# Substitutions in an antibody Fv against an Oncorhynchus UPAR/Ly6 domain-containing protein

The surface that this antibody Fv covers on its target, a UPAR/Ly6 domain-containing protein from Oncorhynchus, comprises a short helix, neighbouring strands with exposed hydrophobic side chains, and loops bearing charged residues. None of the binders has been made or assayed; all structures and binding effects are computed.

Target sequence: VFVFCTGFLLFTVDCCGLRCNLCIGNGCRNTVETCRIDHDTCATVIFKYPLPISYFKRCMKMSAYMLLGSNKDIDAYCCTTNQCN

Starting Fv: VH: DVQLQESGPSLVKPSQTLSLTCSVTGDSVTSGAWSWIRKFPGNRLEYMGYVLSSGRIIYNPSLKSRISITRDTSKNQYYLDLNSVTTEDTATYYCANISRNYWGQGTLVTVSA VL: DIVLTQSPATLSVTPGNSVSLSCRASQSINILLHWYQQKSHESPRLLIKFATQLQSGIPSRFSGSGSGTDFTLSINSVETEDFGMYFCQQLDDDPLTFGGGTKLEIK

Structure prediction before any mutation:
């Protein structure tokens, strides 16, 4: 569900930034977070080790996402549309 | 199996450019993320910057006007250039890949007149 | 910049006793924190990745806990080879940053 951002018209650029699913820990329910300006992607990060597999979903900075994905024990996915993760 | 080795001068004069090479064996410099990290006297660590597999480079903003990180895939090396050094740049410099847990042995660089 | 505050700055311990080292982040970093050991004239050695995951080859007397802003490295029954510097490092936002370190020394 899209939520209209209502900011003050005085010099606010945009109160409706990227919105991502937020889920931390196995069995979590997705909630929605609005990303900070410096978080430009929605991520899902899966830790393949140690077992059992764990994961999180959240807003992330693209460079942090790419750094995590360079770890061979992590599968990382990102997307840039609202709640795409 | 994977080894990182820093090389370059151990003494640099103020206002000069500090240039270091990291030679990588056992893995490709295009694989993962490759970093420069330094340790000052007094045991303070600073992440200077890193290059991602895509070629995107992230610099520490405190160094951005002075730092350059480049790589040469044919030699499997990556480089640090730090311009306009002062005595405050005296440190042990490490090349590293923290996502794969590779570290060089470090090289002490002293900046003095 | 995300500031990591480590305490205590120095911790004196008799071998065989257990200790806990603290790292606090200036904002939530979820679990994106590593712990390193560094002995004199050596490179940093990764102990704990992602707050709680023991790195391969590290003795099980080391463990990590915490999430968000408060993180702890625990060493159960300290051994003489454990003395040295310990650093936390965050991976949540650029620039990547380290804590100021805790020196673990023999009492």
């Amino acid at each position: 569900v899209f939520v209209f951002c209502t900011g003050f018209l005085l010099f606010t650029v945009d109160c409706c930034g990227l919105r991502c699913n937020l889920c931390i820990g196995n069995g979590c329910r997705n909630t929605v977070e609005t990303c900070r300006i410096d978080h430009d992607t929605c991520a899902t990060v899966i830790f393949k080790y140690p077992l059992p597999i764990s994961y999180f979903k959240r807003c992330m900075k693209m460079s942090a996402y790419m750094l995590l994905g360079s770890n061979k024990d992590i599968d990382a996915y990102c997307c840039t549309t609202n709640q795409c993760n | 199996d994977v080894q990182l080795q820093e090389s370059g001068p151990s003494l640099v004069k103020p206002s000069q450019t500090l240039s270091l090479t990291c030679s990588v064996t056992g893995d490709s410099v295009t694989s993962g993320a490759w970093s420069w990290i330094r340790k000052f006297p007094g045991n303070r660590l600073e992440y200077m910057g890193y290059v991602l597999s895509s070629g995107r480079i992230i610099y520490n903003p405190s160094l951005k006007s002075r730092i350059s990180i480049t790589r040469d895939t044919s030699k499997n090396q990556y480089y640090l250039d730090l311009n306009s050094v002062t005595t405050e740049d005296t440190a042990t410099y490490y090349c590293a890949n923290i996502s794969r847990n590779y570290w060089g042995q470090g090289t002490l660089v002293t900046v003095s007149a | 910049d995300i500031v990591l505050t480590q305490s205590p700055a120095t911790l004196s311990v008799t071998p065989g006793n257990s200790v806990s080292l603290s790292c606090r982040a200036s904002q939530s970093i979820n679990i994106l924190l590593h712990w390193y050991q560094q002995k004199s004239h050596e490179s940093p050695r990764l102990l704990i990745k992602f707050a709680t995951q023991l790195q391969s080859g590290i003795p099980s007397r080391f463990s990590g806990s915490g999430s968000g802003t408060d993180f702890t490295l625990s060493i159960n029954s300290v051994e003489t080879e454990d003395f040295g510097m310990y650093f936390c490092q965050q991976l949540d936002d650029d620039p990547l940053t380290f804590g100021g370190g805790t020196k673990l020394e023999i009492k």

Numbering is sequential along each chain and follows no antibody scheme. Binder residues carry the prefix VH or VL, and unprefixed residues belong to the target. Each variant derives from the current lead, initially the starting Fv.

## VH R100D and VL L91N

Owing to VH R100D and VL L91N, the complex is predicted to strengthen. In CDR-H3, VH Arg100 hydrogen-bonds to the Ser70 backbone, whereas aspartate engages Lys72 through packing, a salt bridge and a hydrogen bond to its backbone. In CDR-L3, VL Leu91 only grazes Ala64 and Leu67, while asparagine rests against Leu67. VH Asp27 also pairs with Lys72. Charge complementarity may help, but neither substitution can be credited separately. Both are carried forward.

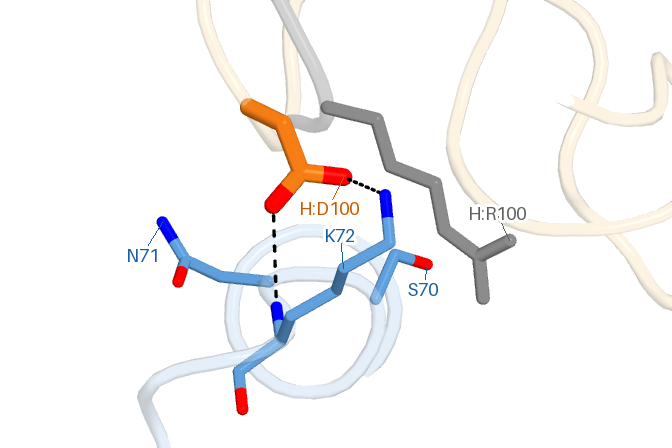
VH R100D is shown with the old side chain gray, the new one orange, and target Ser70, Asn71 and Lys72 blue. Throughout, dashed lines are the polar contacts of just the one model drawn; a bond that most other predictions lack is treated as absent in the text.

## VL I31Y

With VL I31Y in place, predicted binding is weaker than for the current lead. This CDR-L1 position exchanges packing against Ile53 and Phe56 for contact with Ile24, and VL Gln53 loses Leu51 and Ile53. The larger ring probably fits the original hydrophobic site poorly, and isoleucine stays.

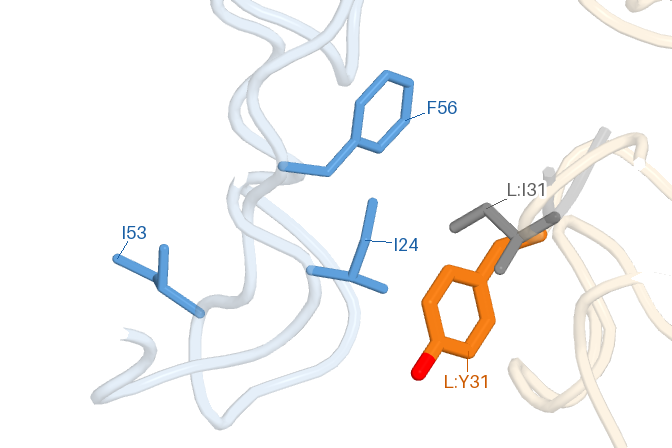
VL I31Y is shown with target Ile24, Ile53 and Phe56.

## VH S99R

Taken alone, VH S99R is expected to loosen binding. Arginine still lies against Ser70 and Asn71 but loses the backbone hydrogen bond to Asn71, and two polar links to Lys72 disappear. A long cation may disturb CDR-H3 beside this lysine. Serine is retained.

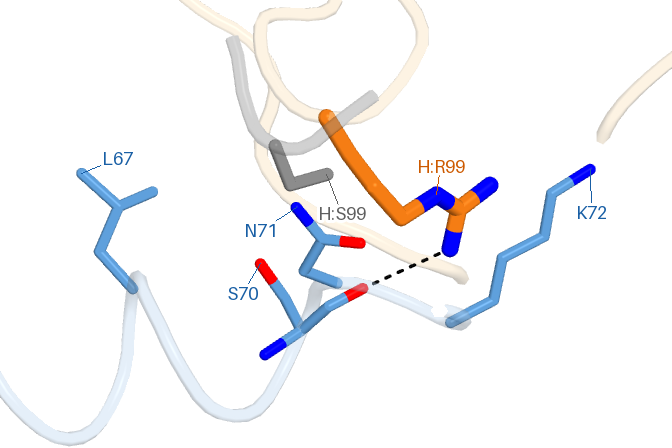
VH S99R is shown with target Leu67, Ser70, Asn71 and Lys72.

## VL D94T

In the VL D94T variant, the modelled association is far stronger than in the current lead. The CDR-L3 aspartate offers only a hydrogen bond to Ser63. Threonine keeps it, adds hydrogen bonding to Lys61, partly through the backbone, and packs against Ser63 and Ala64. Its hydroxyl and methyl groups plausibly suit this partly polar end of the helix, although the pose also shifts and contacts change elsewhere. This variant becomes the lead.

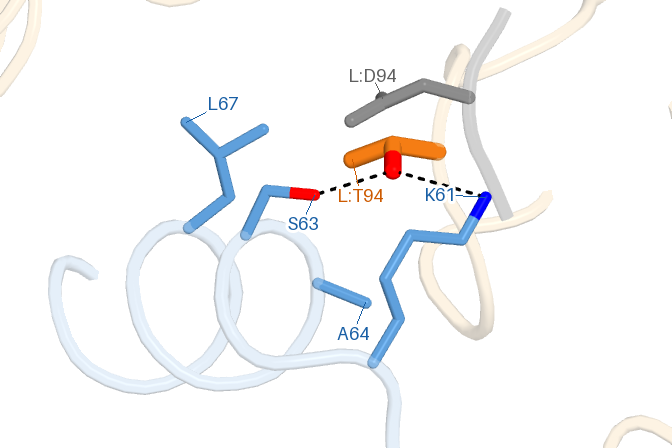
VL D94T is shown with target Lys61, Ser63, Ala64 and Leu67.

## VH Y50I and VL D92R

For VH Y50I with VL D92R, the prediction is severe impairment. In the lead, VH Tyr50 covers Leu67 and VL Asp92 forms a salt bridge with Arg58. The variant cannot be placed reliably, so its contacts are unknown. Lost aromatic packing, repulsion from Arg58, or both could be responsible, and the pair is discarded.

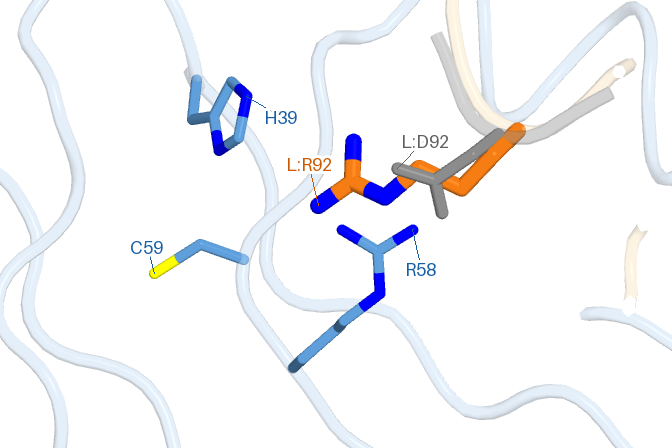
VL D92R, superimposed on the earlier pose, is shown with target His39, Arg58 and Cys59.

## VH R56I

After VH R56I, the complex is predicted to remain about as stable as before. Either CDR-H2 side chain touches Met66, suggesting that this contact needs no positive charge. The lead is unchanged.

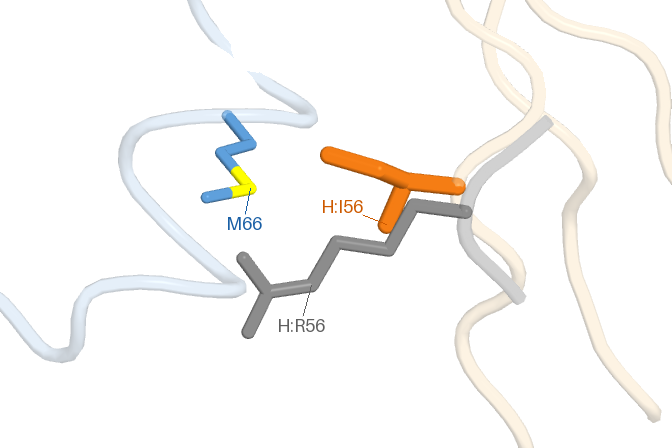
VH R56I is shown with target Met66.

## VH S99T

With VH S99T in place, computed binding roughly matches that of the current lead. Both small hydroxyl residues hydrogen-bond to the Ser70 backbone. The extra methyl group appears to add nothing and is not adopted.

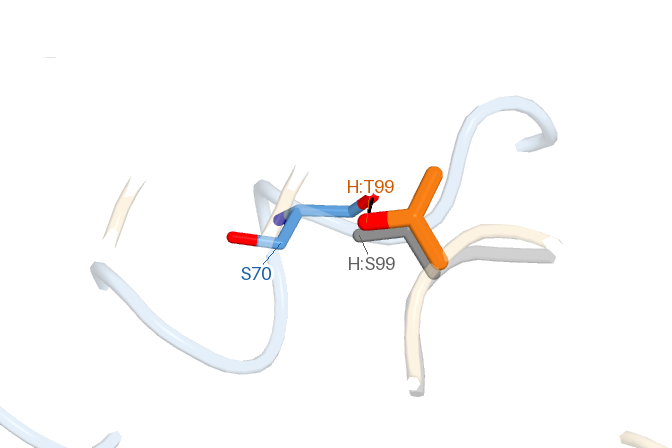
VH S99T is shown with target Ser70.

## VL N30V

On its own, VL N30V is expected to tighten binding. The CDR-L1 asparagine only skims Ile24, Phe56 and Arg58, whereas valine settles against all of them and Ile53. A compact nonpolar side chain probably suits this largely hydrophobic patch better than an amide. New hydrogen bonds also join VL Ser28 to Arg58 and VL Asp93 to His39. The variant becomes the lead.

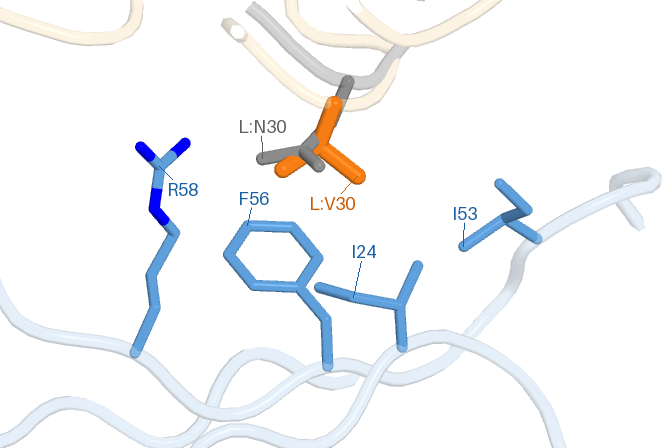
VL N30V is shown with target Ile24, Ile53, Phe56 and Arg58.

## VL I29E

In the VL I29E variant, predicted binding is weaker than in the current lead. Isoleucine scarcely reaches Arg58, while glutamate makes a backbone hydrogen bond with it and touches Ile24. However, VL Val30 loses Ile24 and Ile53. The isoleucine, which is kept, may support the loop shape that presents its neighbours.

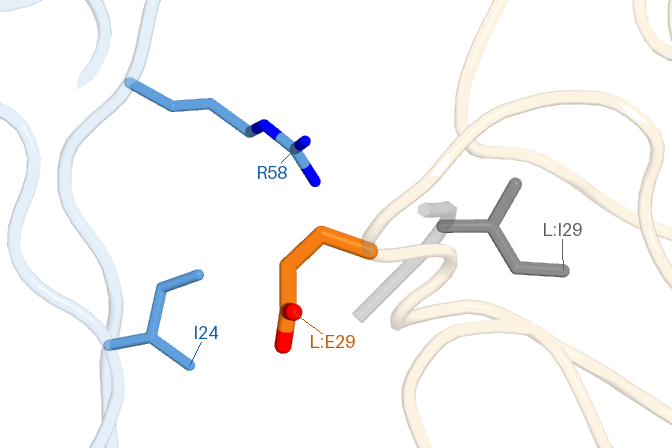
VL I29E is shown with target Ile24 and Arg58, the old binder superimposed on the new pose.

## VL F50Y

For VL F50Y, the prediction is little net change. In CDR-L2, phenylalanine contacts Phe47, Leu51, Asn71 and Ile74. Tyrosine trades Asn71 for Tyr49 and Asp73, hydrogen-bonding to the latter. Loss of the salt bridge between VL Asp93 and Arg36 may offset this gain. Phenylalanine stays.

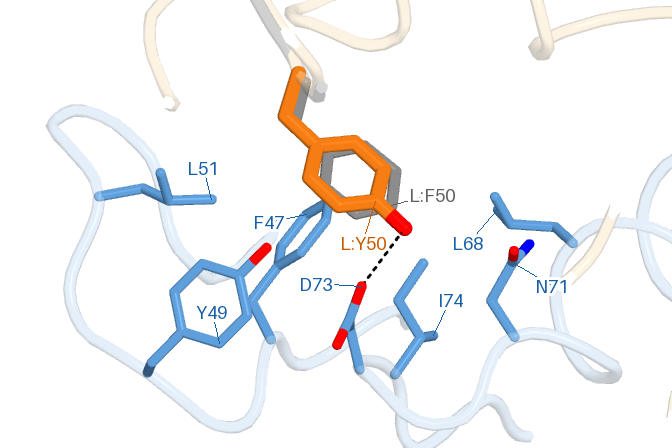
VL F50Y is shown with target residues including Phe47, Tyr49, Leu51, Asp73 and Ile74.

## VH I58L and VL L32A

Owing to VH I58L and VL L32A, the modelled complex weakens. VH Leu58 preserves the contacts with Ser63 and Leu67, but VL Ala32 gives up the leucine's packing against Phe47, Phe56 and Leu68. The truncation is the likelier cause, though it is not tested separately. Neither substitution is kept.

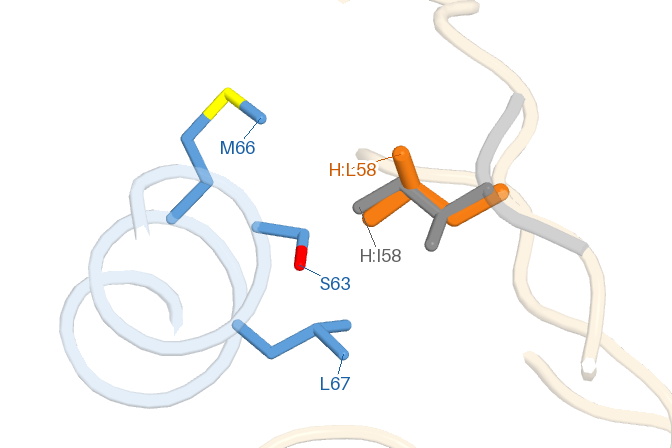
VH I58L is shown with target Ser63, Met66 and Leu67.

## VH D100G

With VH D100G in place, expected binding is about the same as for the current lead. Glycine forfeits the packing and salt bridge with Lys72, and VH Ser99 loses its hydrogen bonds to Ser70, while VH Ile98 gains contact with Leu67. These polar interactions seem to be dispensable or compensated. The lead retains aspartate.

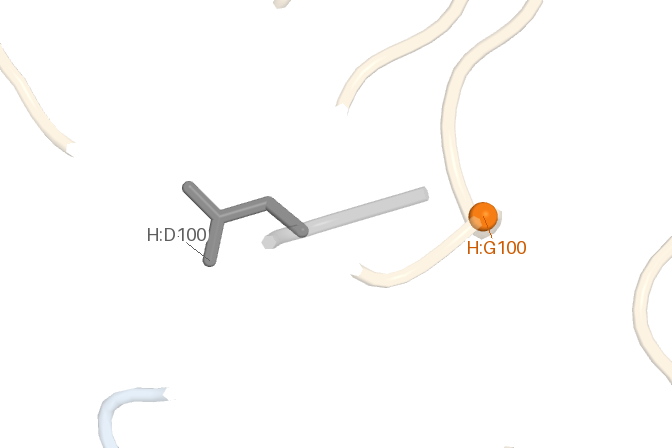
VH D100G is shown with the old binder superimposed on the new pose and no target residue near enough to draw.

## VH L52V

Taken alone, the VH L52V variant is predicted to bind about as tightly as the current lead. The CDR-H2 leucine lies against Met66 and Leu67, while the shorter valine merely brushes Leu67, so this packing probably contributes little. Leucine remains.

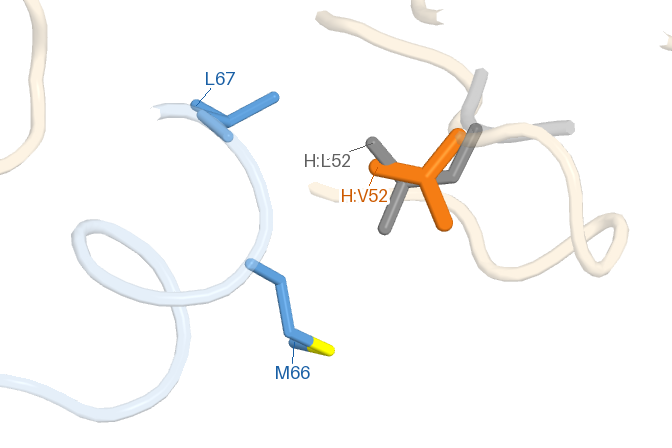
VH L52V is shown with target Met66 and Leu67.

## VL F50Y and VL T52F

In the variant combining VL F50Y and VL T52F, computed binding is about as strong as in the current lead. Tyrosine keeps Phe47, Leu51 and Ile74 and exchanges Asn71 for Asp73. VL Phe52, like threonine, touches only Pro52, so its added bulk finds no new partner. The pair is not adopted.

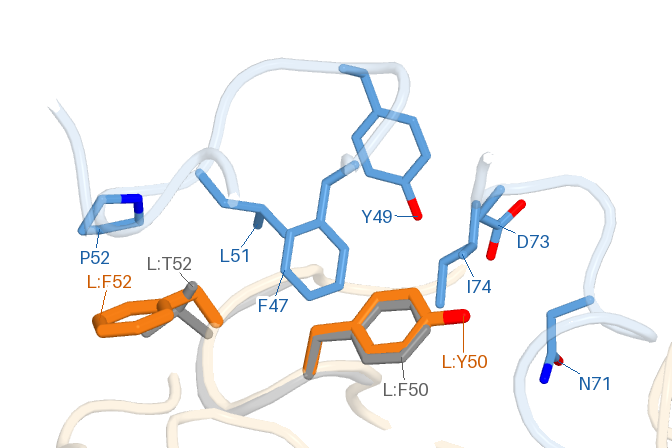
VL F50Y and VL T52F are shown with target residues including Phe47, Leu51, Pro52, Asp73 and Ile74.

## VL K49E

For VL K49E, the predicted effect is roughly neutral. The framework lysine forms a salt bridge with Asp73, whereas glutamate brings a like charge near it and hydrogen-bonds to Asn71. The contacts do not fully explain why this reversal is tolerated. Lysine is kept.

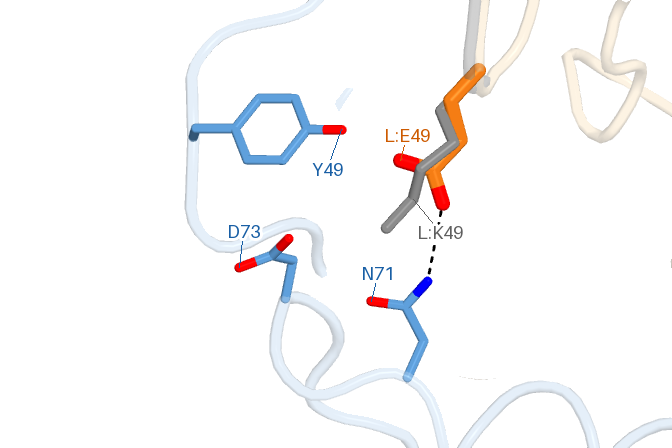
VL K49E is shown with target Tyr49, Asn71 and Asp73.

## VH I58W

After VH I58W, the complex is expected to hold much as before. Tryptophan keeps the isoleucine's contact with Ser63 but loses Leu67, and a new hydrogen bond from VH Tyr50 to the Ser63 backbone may compensate. The lead is unchanged.

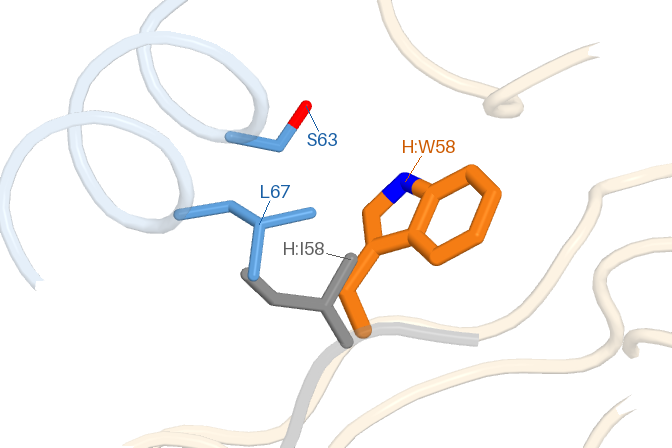
VH I58W is shown with target Ser63 and Leu67.

## The resulting Fv and the target's preferences

The best design overall carries VH R100D with VL N30V, L91N and D94T, and is predicted to bind far better than the starting Fv.

Final Fv: VH: DVQLQESGPSLVKPSQTLSLTCSVTGDSVTSGAWSWIRKFPGNRLEYMGYVLSSGRIIYNPSLKSRISITRDTSKNQYYLDLNSVTTEDTATYYCANISDNYWGQGTLVTVSA VL: DIVLTQSPATLSVTPGNSVSLSCRASQSIVILLHWYQQKSHESPRLLIKFATQLQSGIPSRFSGSGSGTDFTLSINSVETEDFGMYFCQQNDDTPLTFGGGTKLEIK

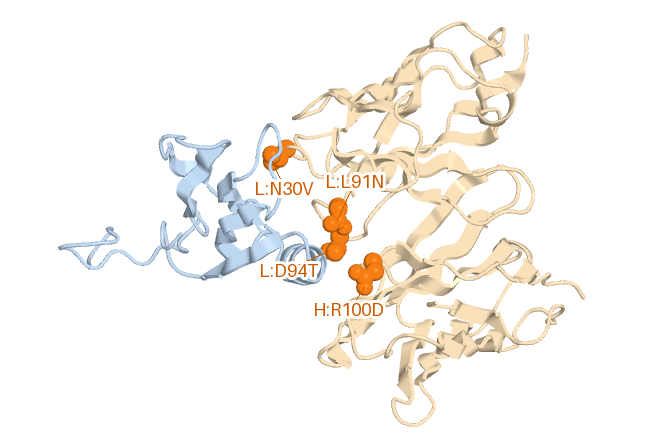
The final complex shows the target in pale blue and the binder in pale orange, with side chains that differ from the start as orange spheres.

The predictions favor a hydrophobic VL surface over the patch around Phe47, Ile53 and Phe56, built from aliphatic VL Val30, VL Ile31 and VL Leu32 and an aromatic ring at VL 50. Beside Lys61 and Ser63, they strongly favor threonine over aspartate at VL 94. VH Tyr50 against Leu67 and VL Asp92 opposite Arg58 are best preserved, although their individual contributions are unresolved, and VH 99 suits a small hydroxyl residue.

The substitutions tried at VH 52, VH 56, VL 49 and VL 52, like VH I58W and VH D100G, leave predicted binding much the same, so a visible contact is not always a necessary one. The models argue against tyrosine at VL 31, glutamate at VL 29, arginine at VH 99, the pairing of VH Y50I with VL D92R, and probably truncation of VL Leu32.